Target, a DUF2087 domain-containing protein from Micrococcaceae: MKDPLQEPAGDWRQVFGALANEETRRYYAAQILEIDSDLRPERVAKARTNLAKAGLLDERGRVDSELFSRLLDSGARKQPRVGTDRYFDAEGRIERYPKKLDERMGMLRVVAAKVMKHGEHLAEAELTAKLGQYSDDPVLLRRYLVDYGMLLRQPDGSSYRLADGSD

Starting binder, a 68-residue minibinder: DRAALEFFEKALEMAVEIFLEMLKKAEDDDDEDDEEEEEEIATEAFLLLQKRLAKVFKFSAKERKKRQ

This is the structural model for those sequences.
Amino acid sequence: MKDPLQEPAGDWRQVFGALANEETRRYYAAQILEIDSDLRPERVAKARTNLAKAGLLDERGRVDSELFSRLLDSGARKQPRVGTDRYFDAEGRIERYPKKLDERMGMLRVVAAKVMKHGEHLAEAELTAKLGQYSDDPVLLRRYLVDYGMLLRQPDGSSYRLADGSD
Amino acid sequence: DRAALEFFEKALEMAVEIFLEMLKKAEDDDDEDDEEEEEEIATEAFLLLQKRLAKVFKFSAKERKKRQ
Repeated sequence: MKDPLQEPAGDWRQVFGALANEETRRYYAAQILEIDSDLRPERVAKARTNLAKAGLLDERGRVDSELFSRLLDSGARKQPRVGTDRYFDAEGRIERYPKKLDERMGMLRVVAAKVMKHGEHLAEAELTAKLGQYSDDPVLLRRYLVDYGMLLRQPDGSSYRLADGSD
Repeated sequence: DRAALEFFEKALEMAVEIFLEMLKKAEDDDDEDDEEEEEEIATEAFLLLQKRLAKVFKFSAKERKKRQ
């Protein structure tokens, strides 16, 4: 049984699917602009139901006008990025992990180069502490770096180095 | 204002169309894992929507001045 508080990763499909309906879209726009939608009460009820199903209503059952305000404000600060830079925030921390293998490996290679020099060996605690500067889950990041071949775990079981032949 | 509503509704419709078009393009790709890609597509669609809203608000402000 699914946790009702867990949102599926496909929320954007539900959001745009709801806004594809003309009456739902008109009501949503009117609420955001704080003007009258001129929809009949039964149409308002239907539009609100569709918005709720898509997750576009807040905890009070109101249209979430802050989404567009946040988008308009952050659009001046957040610009489309190219390459691996789009997976890092302004502080250089990982914002998200790429789904595509080649992009994920590229991002992980950048992180490995930032935390370890060629020929260097780091104990697990030291590596994890350095990775904490780049991730809120440095244990997961360390596991990815090993699993995808950027770092090698030494036979002693507690030290790490850069993998050869990739630098 | 009814004119502002119509412009904003039209801008939303265009953003939905842009999102769905870009999503179809991503689904035609052999990359089967779309969750992070969908977030990127949605972000790009919202940025394009923001650009179009700026035009709509400029046009609407100009229209309101003419009515005064």

The site lay on a mostly helical surface of the target, running from Trp12 to Ile35 and from Ser65 to Arg81, with Arg86, Tyr87, Arg96 and Lys99 also contributing. All structures and binding outcomes here were computed predictions, never measurements. Each step mutated the baseline, the best binder so far, and was compared with it.

Step 1 was p.Glu40Trp + p.Thr43Ser + p.Phe57Gln, in the binder's second helix. The starting design had no reliable pose from which to read contacts. For this binder, the set was predicted to help binding, and it became the baseline. Trp40 lay against target Gln79 and Pro80, Ser43 grazed target Trp12, Leu72 and Ala76, and Gln57 found no stable partner. Indole against proline was a plausible anchor, though no mutation was tested alone.

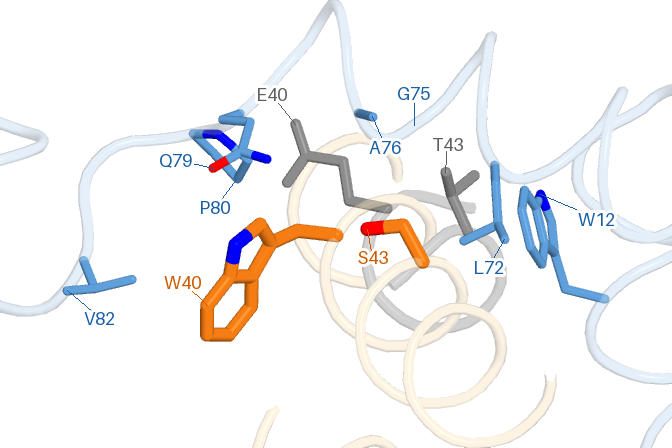
p.Glu40Trp + p.Thr43Ser near target Trp12, Leu72, Gln79 and Pro80, with the old binder overlaid on the new pose; old side chains are gray, new ones orange and target residues blue. Here and below, any dashes link polar atoms that lie close in one sampled model; only those that persist from model to model count as bonds in the text.

Step 2 was p.Glu9Leu + p.Leu53Gln. Glu9, in the first helix, had a salt bridge to target Arg26 but sat near the like-charged target Glu22; Leu53 touched target Ile32. Checked in silico, the pair looked like an upgrade and was kept. Leu9 packed against target Arg25, Arg26 and Ala29, while binder Glu6 took over the salt bridge. Gln53 still met Ile32 and added a hydrogen bond to the target's Ser65 backbone. Less repulsion and the new bond may both have helped.

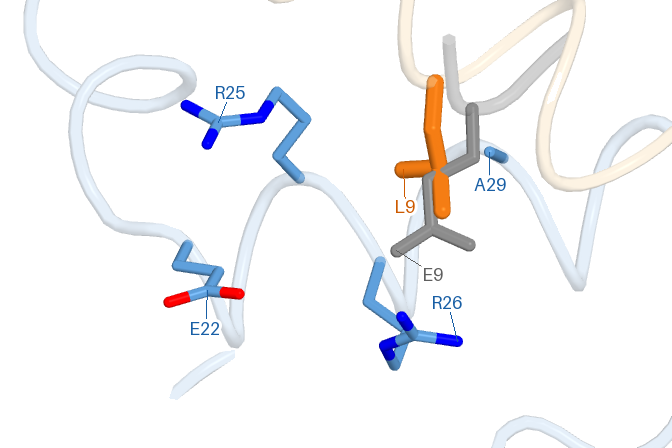
p.Glu9Leu beside target Glu22, Arg25, Arg26 and Ala29.

Step 3 was p.Phe46Leu + p.Gln50Lys. Phe46 sat among target Trp12, Phe16, Phe68, Leu71 and Leu72, and Gln50 hydrogen-bonded to target Ser69. One would expect this variant to bind more tightly than the baseline, which it replaced. Leu46 held the same patch except for Trp12, and Lys50 lay along target Ser69 and Leu72. The smaller leucine perhaps let the helix seat better.

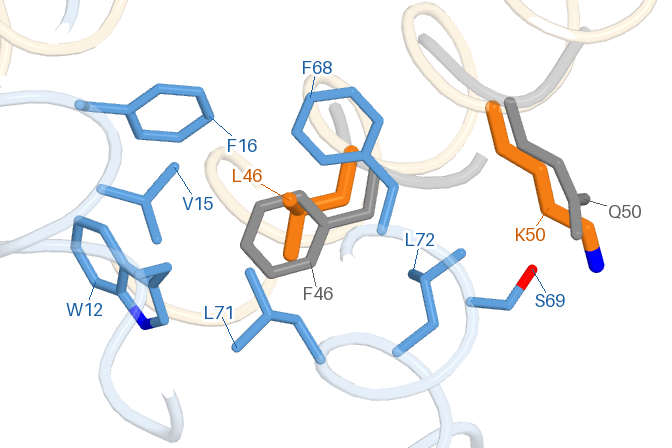
p.Phe46Leu + p.Gln50Lys among target Trp12, Phe16, Phe68, Ser69, Leu71 and Leu72.

Step 4 was p.Glu6Trp + p.Met22Trp + p.Ala45Phe. Glu6 by now only brushed target Arg26, Met22 touched target Trp12, and Ala45 touched target Phe16. The set was predicted to hinder binding severely and was dropped. Neither new tryptophan held a contact. Phe45 still met Phe16, but binder Ala15 and Phe19 lost packing on target Phe16 and Arg13, respectively, suggesting that the bulk displaced the first helix.

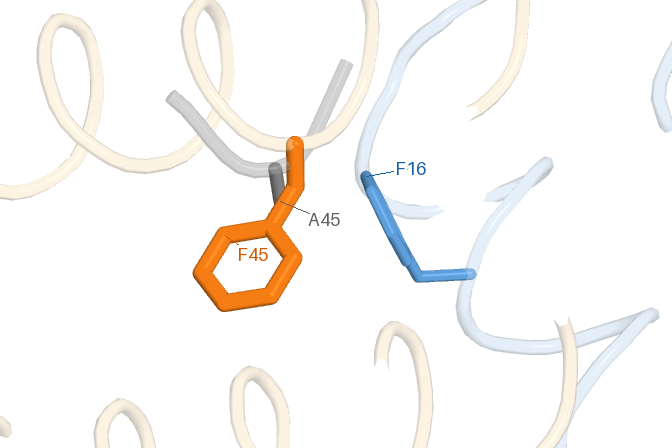
p.Ala45Phe beside target Phe16.

Step 5 was p.Glu38Asp + p.Arg64Tyr. The old residues formed salt bridges, Glu38 with target Arg13 and Arg64 with target Glu34. In silico this looked like a downgrade, so the baseline stood. Neither replacement engaged the target: aspartate was probably too short, and tyrosine lacked the charge.

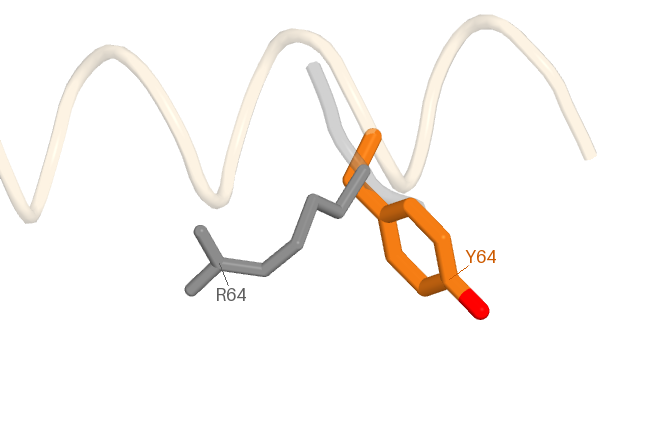
p.Arg64Tyr with the old binder overlaid on the new pose and no target residue near enough to draw.

Step 6 was p.Ala42Asn alone, at a position resting on target Trp12. One would expect the variant to bind more weakly, and it was set aside. Asn42 still touched Trp12, so the likely cost was a larger, polar amide where a methyl group had suited the ring.

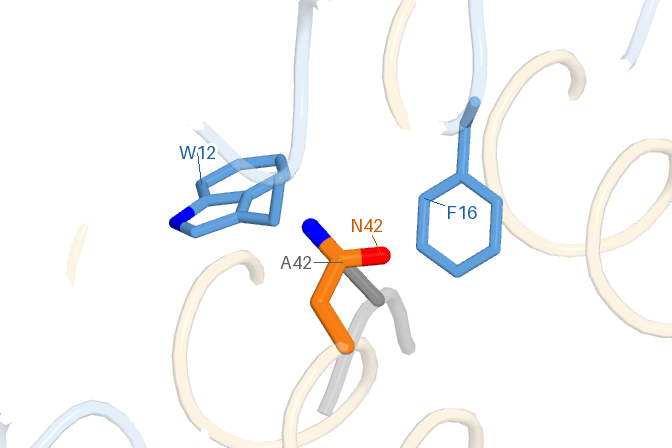
p.Ala42Asn beside target Trp12 and Phe16.

Step 7 was p.Ser60Ala alone. Ser60 had only skimmed target Leu33. The mutation was predicted to help binding and joined the baseline. Ala60 packed against Leu33, binder Leu12 and Gln53 gained contact with target Tyr28, and binder Gln57 hydrogen-bonded to target Ser65, although binder Asp33 lost a bond to target Tyr87. A small, nonpolar, helix-favoring residue probably let this end settle.

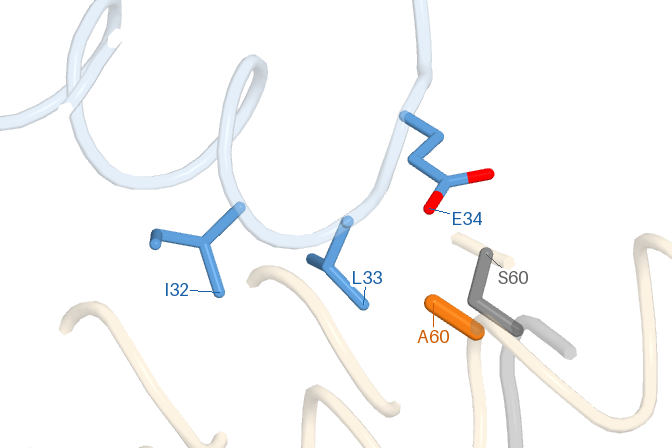
p.Ser60Ala near target Ile32, Leu33 and Glu34.

Step 8 was p.Leu49Lys + p.Ala60Thr. Leu49 rested on target Phe68, and Ala60 on target Leu33. The computed result looked like a major downgrade and was discarded. No reliable pose remained. Charge on an aromatic patch was a likely cause, though a branched threonine could also have fitted poorly.

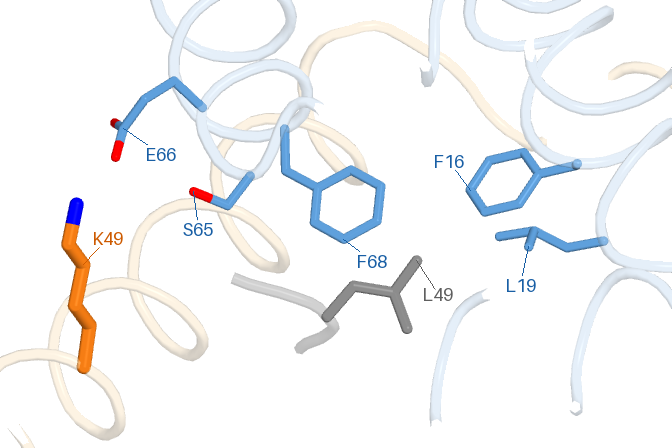
p.Leu49Lys, overlaid on the earlier design's pose, near target Phe16, Leu19 and Phe68.

Step 9 was p.Ala15Val + p.Leu46Asn. Ala15 touched target Phe16, and Leu46 covered target Phe16, Phe68, Leu71 and Leu72. One would expect far weaker binding from this variant, which was not kept. Again the model found no dependable pose. Asparagine presumably suited the hydrophobic cluster badly, and valine may have added crowding.

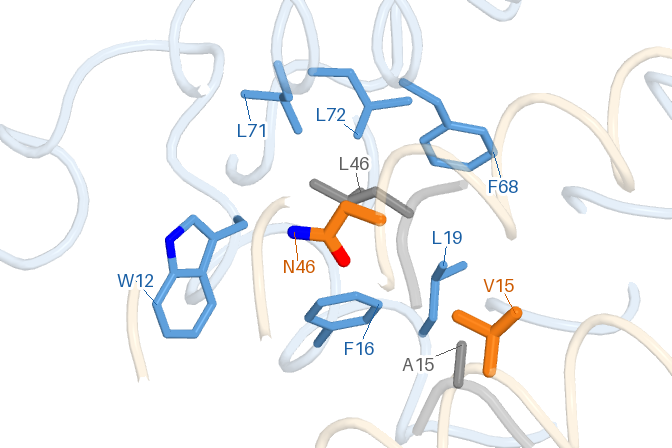
p.Ala15Val + p.Leu46Asn, overlaid on the earlier design's pose, among target Trp12, Phe16, Phe68, Leu71 and Leu72.

Step 10 was p.Phe8Leu + p.Met22Tyr + p.Leu49Ile. Phe8 contacted target Tyr28, Ala29 and Ile32, Met22 target Trp12, and Leu49 target Phe68. The set was predicted to hinder binding greatly, leaving the baseline unchanged. Leu8 traded Tyr28 for target Leu33, and Tyr22 lost touch with the target. Ile49 stayed on Phe68, but binder Gln53 lost both Tyr28 and Phe68. Side-chain shape seemed to matter beyond hydrophobicity.

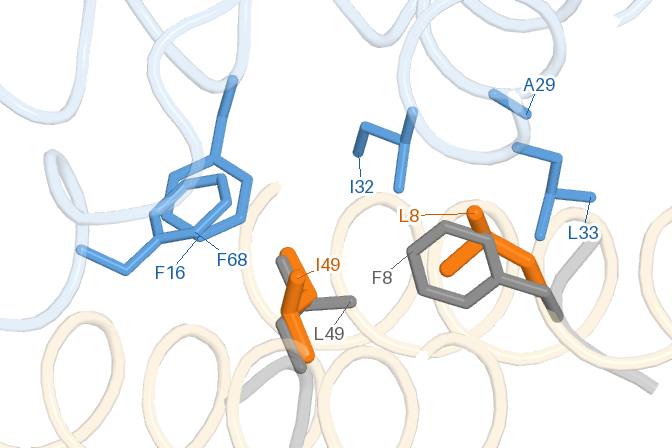
p.Phe8Leu + p.Leu49Ile near target Ala29, Ile32, Leu33 and Phe68, with the old binder overlaid on the new pose.

Step 11 was p.Leu5Phe + p.Glu32Asp + p.Ala42Gly. Leu5 touched target Ala29, Leu33 and Ile35, Glu32 had no lasting partner, and Ala42 touched target Trp12. In silico this looked like a steep downgrade and was dropped. Phe5 additionally reached target Arg26 and Ala30, while Asp32 bonded to the target's Lys99 backbone but approached the like-charged target Glu103. Gly42 barely reached Trp12. Lost packing and a more flexible helix may have outweighed the added contacts.

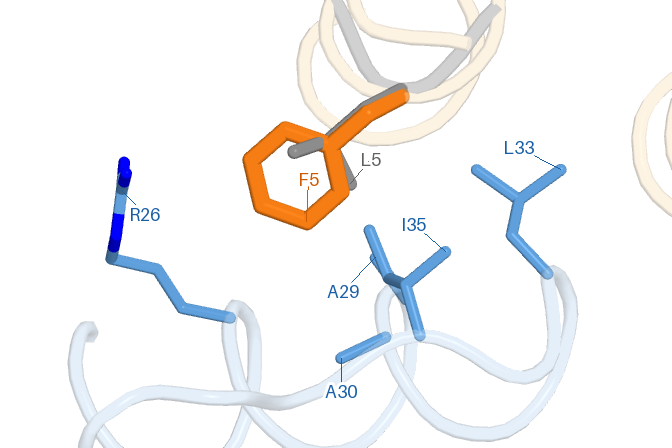
p.Leu5Phe among target Arg26, Ala29, Ala30, Leu33 and Ile35, with the old binder overlaid on the new pose.

Step 12 was p.Glu39Gly + p.Ala60Gly. Glu39 grazed target Trp12, and Ala60 packed against target Leu33. One would expect this variant to bind much more weakly, so the baseline stayed. Gly39 made only glancing contact, Gly60 made no stable one, and binder Gln57 lost its bond to target Ser65. The glycines probably loosened the second helix as well.

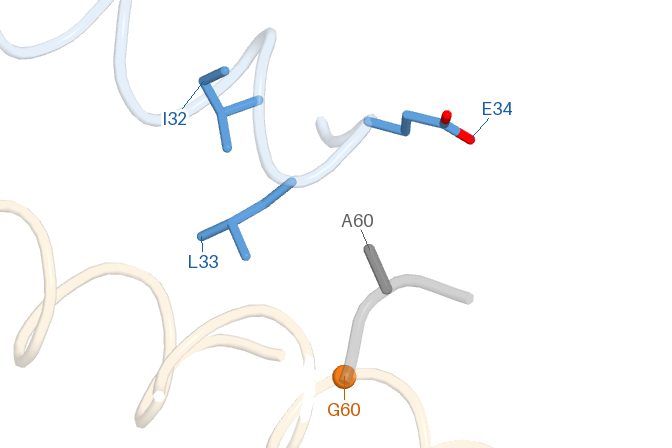
p.Ala60Gly near target Ile32, Leu33 and Glu34.

Step 13 was p.Leu46Phe + p.Lys50Arg. Leu46 occupied the target's Phe16, Phe68, Leu71 and Leu72 cluster, and Lys50 lay along target Ser69 and Leu72. The pair was predicted to hinder binding strongly and was rejected. Phe46 regained target Trp12 and Arg50 kept the lysine's partners, so the contacts did not explain the decline. Excess bulk would be consistent with step 3.

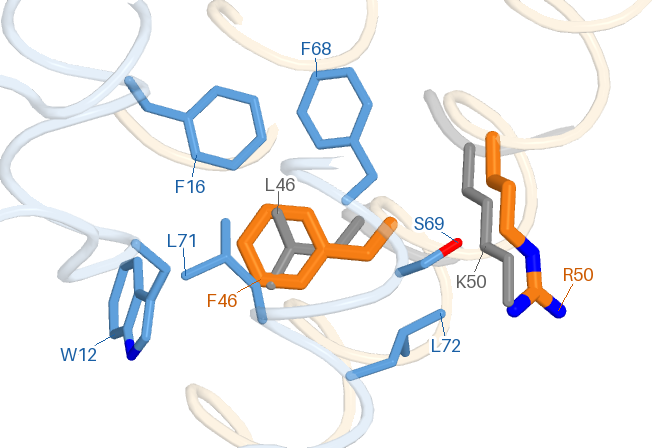
p.Leu46Phe + p.Lys50Arg among target Trp12, Phe16, Phe68, Ser69, Leu71 and Leu72.

Step 14 was p.Phe8Tyr + p.Leu49Ile. Phe8 met target Tyr28, Ala29 and Ile32, and Leu49 met target Phe68. Checked in silico, it looked like a downgrade and was not carried forward. Both positions kept their partners, and Ile49 added target Phe16, but binder Leu12 and Gln53 lost target Tyr28. Gln53 also lost Phe68, as in step 10, hinting that isoleucine's branching disturbed it, though position 8 changed both times.

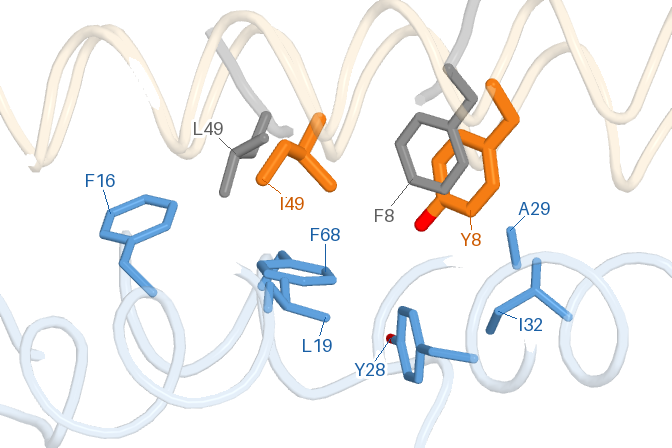
p.Phe8Tyr + p.Leu49Ile near target Phe16, Tyr28, Ala29, Ile32 and Phe68.

Step 15 was p.Asp1Ser + p.Glu13Leu + p.Glu38Lys + p.Lys50Ala. Asp1 brushed target Ile35 and Glu13 brushed target Arg25. Glu38 touched target Trp12 and paired with target Arg13, and Lys50 lay along target Ser69 and Leu72. One would expect this variant to bind more tightly, and it became the baseline. Leu13 packed against Arg25, while Ser1, Lys38 and Ala50 made only light contact. Binder Glu35 took over the Arg13 salt bridge, binder Glu39 hydrogen-bonded to Trp12, and the binder's Asp30 backbone bonded to target Lys99. The new packing and rearranged bonds may have shared the credit.

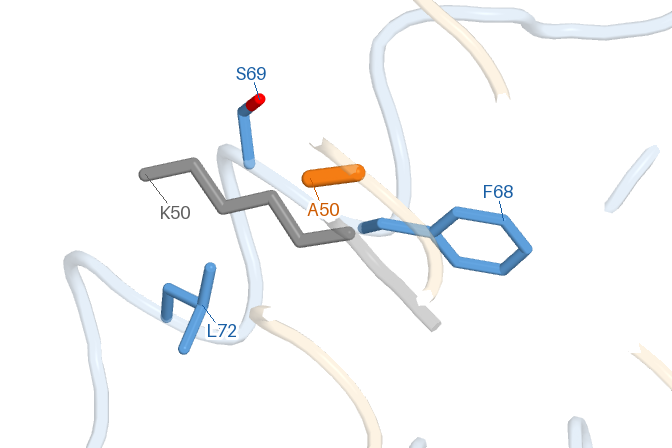
p.Lys50Ala near target Phe68, Ser69 and Leu72.

Step 16 was p.Glu39Lys + p.Arg64Met. Glu39 hydrogen-bonded to target Trp12, and Arg64 paired with target Glu34. The pair was predicted to hinder binding and was dropped. Both replacements merely grazed those partners, and binder Trp40 and Ala60 lost packing on target Lys78 and Glu34, respectively. Losing the hydrogen bond and salt bridge was the likely cost.

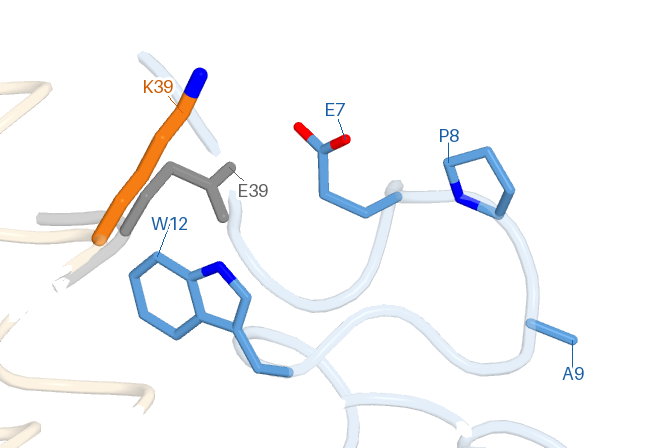
p.Glu39Lys near target Glu7, Pro8, Ala9 and Trp12.

The best design came from step 15, with a confidently modelled interface and far better predicted binding than the start: SRAALEFFLKALLMAVEIFLEMLKKAEDDDDEDDEEEKEWIASEALLLLAKRQAKVQKFAAKERKKRQ

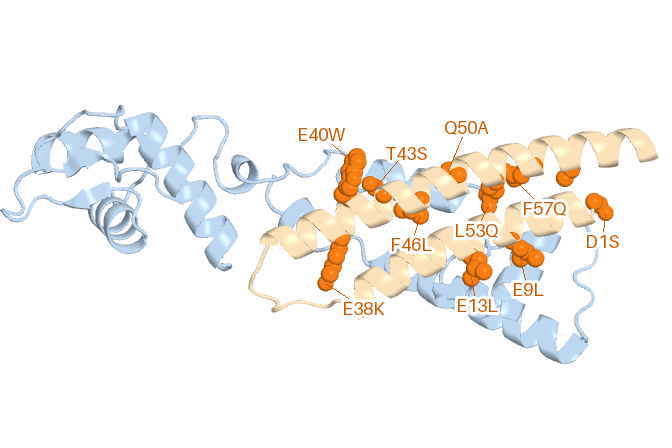
The final complex, with the target pale blue, the binder pale orange and side chains that differ from the start as orange spheres.

Overall, the predictions favored a closely fitted hydrophobic core, although most positions were only tested in combination. Binder Leu46 and Leu49 covered the target's patch around Phe16 and Phe68. Binder Leu5 and Phe8 covered the one around target Ala29, and binder Leu9 and Leu13 lay along the target's Arg25. Binder Phe19 and Met22 met target Trp12, and binder Trp40 rested on the target's Lys78 to Pro80 loop. The clearest single-position evidence favored alanine at binder positions 42 and 60, against target Trp12 and Leu33.

Around that core, the models favored matched polar partners: binder Gln53 and Gln57 near target Tyr28 and Ser65, binder Glu39 at target Trp12, and binder Arg64 at target Glu34. Acidic binder residues faced target Arg13, Arg86, Arg96 and Lys99. The predictions argued against variants with polar or charged residues at binder positions 42, 46 or 49, isoleucine at 49, aromatic rings at 22 or 46, glycine in the second helix, or loss of Arg64. Extra contacts alone did not ensure better predicted binding.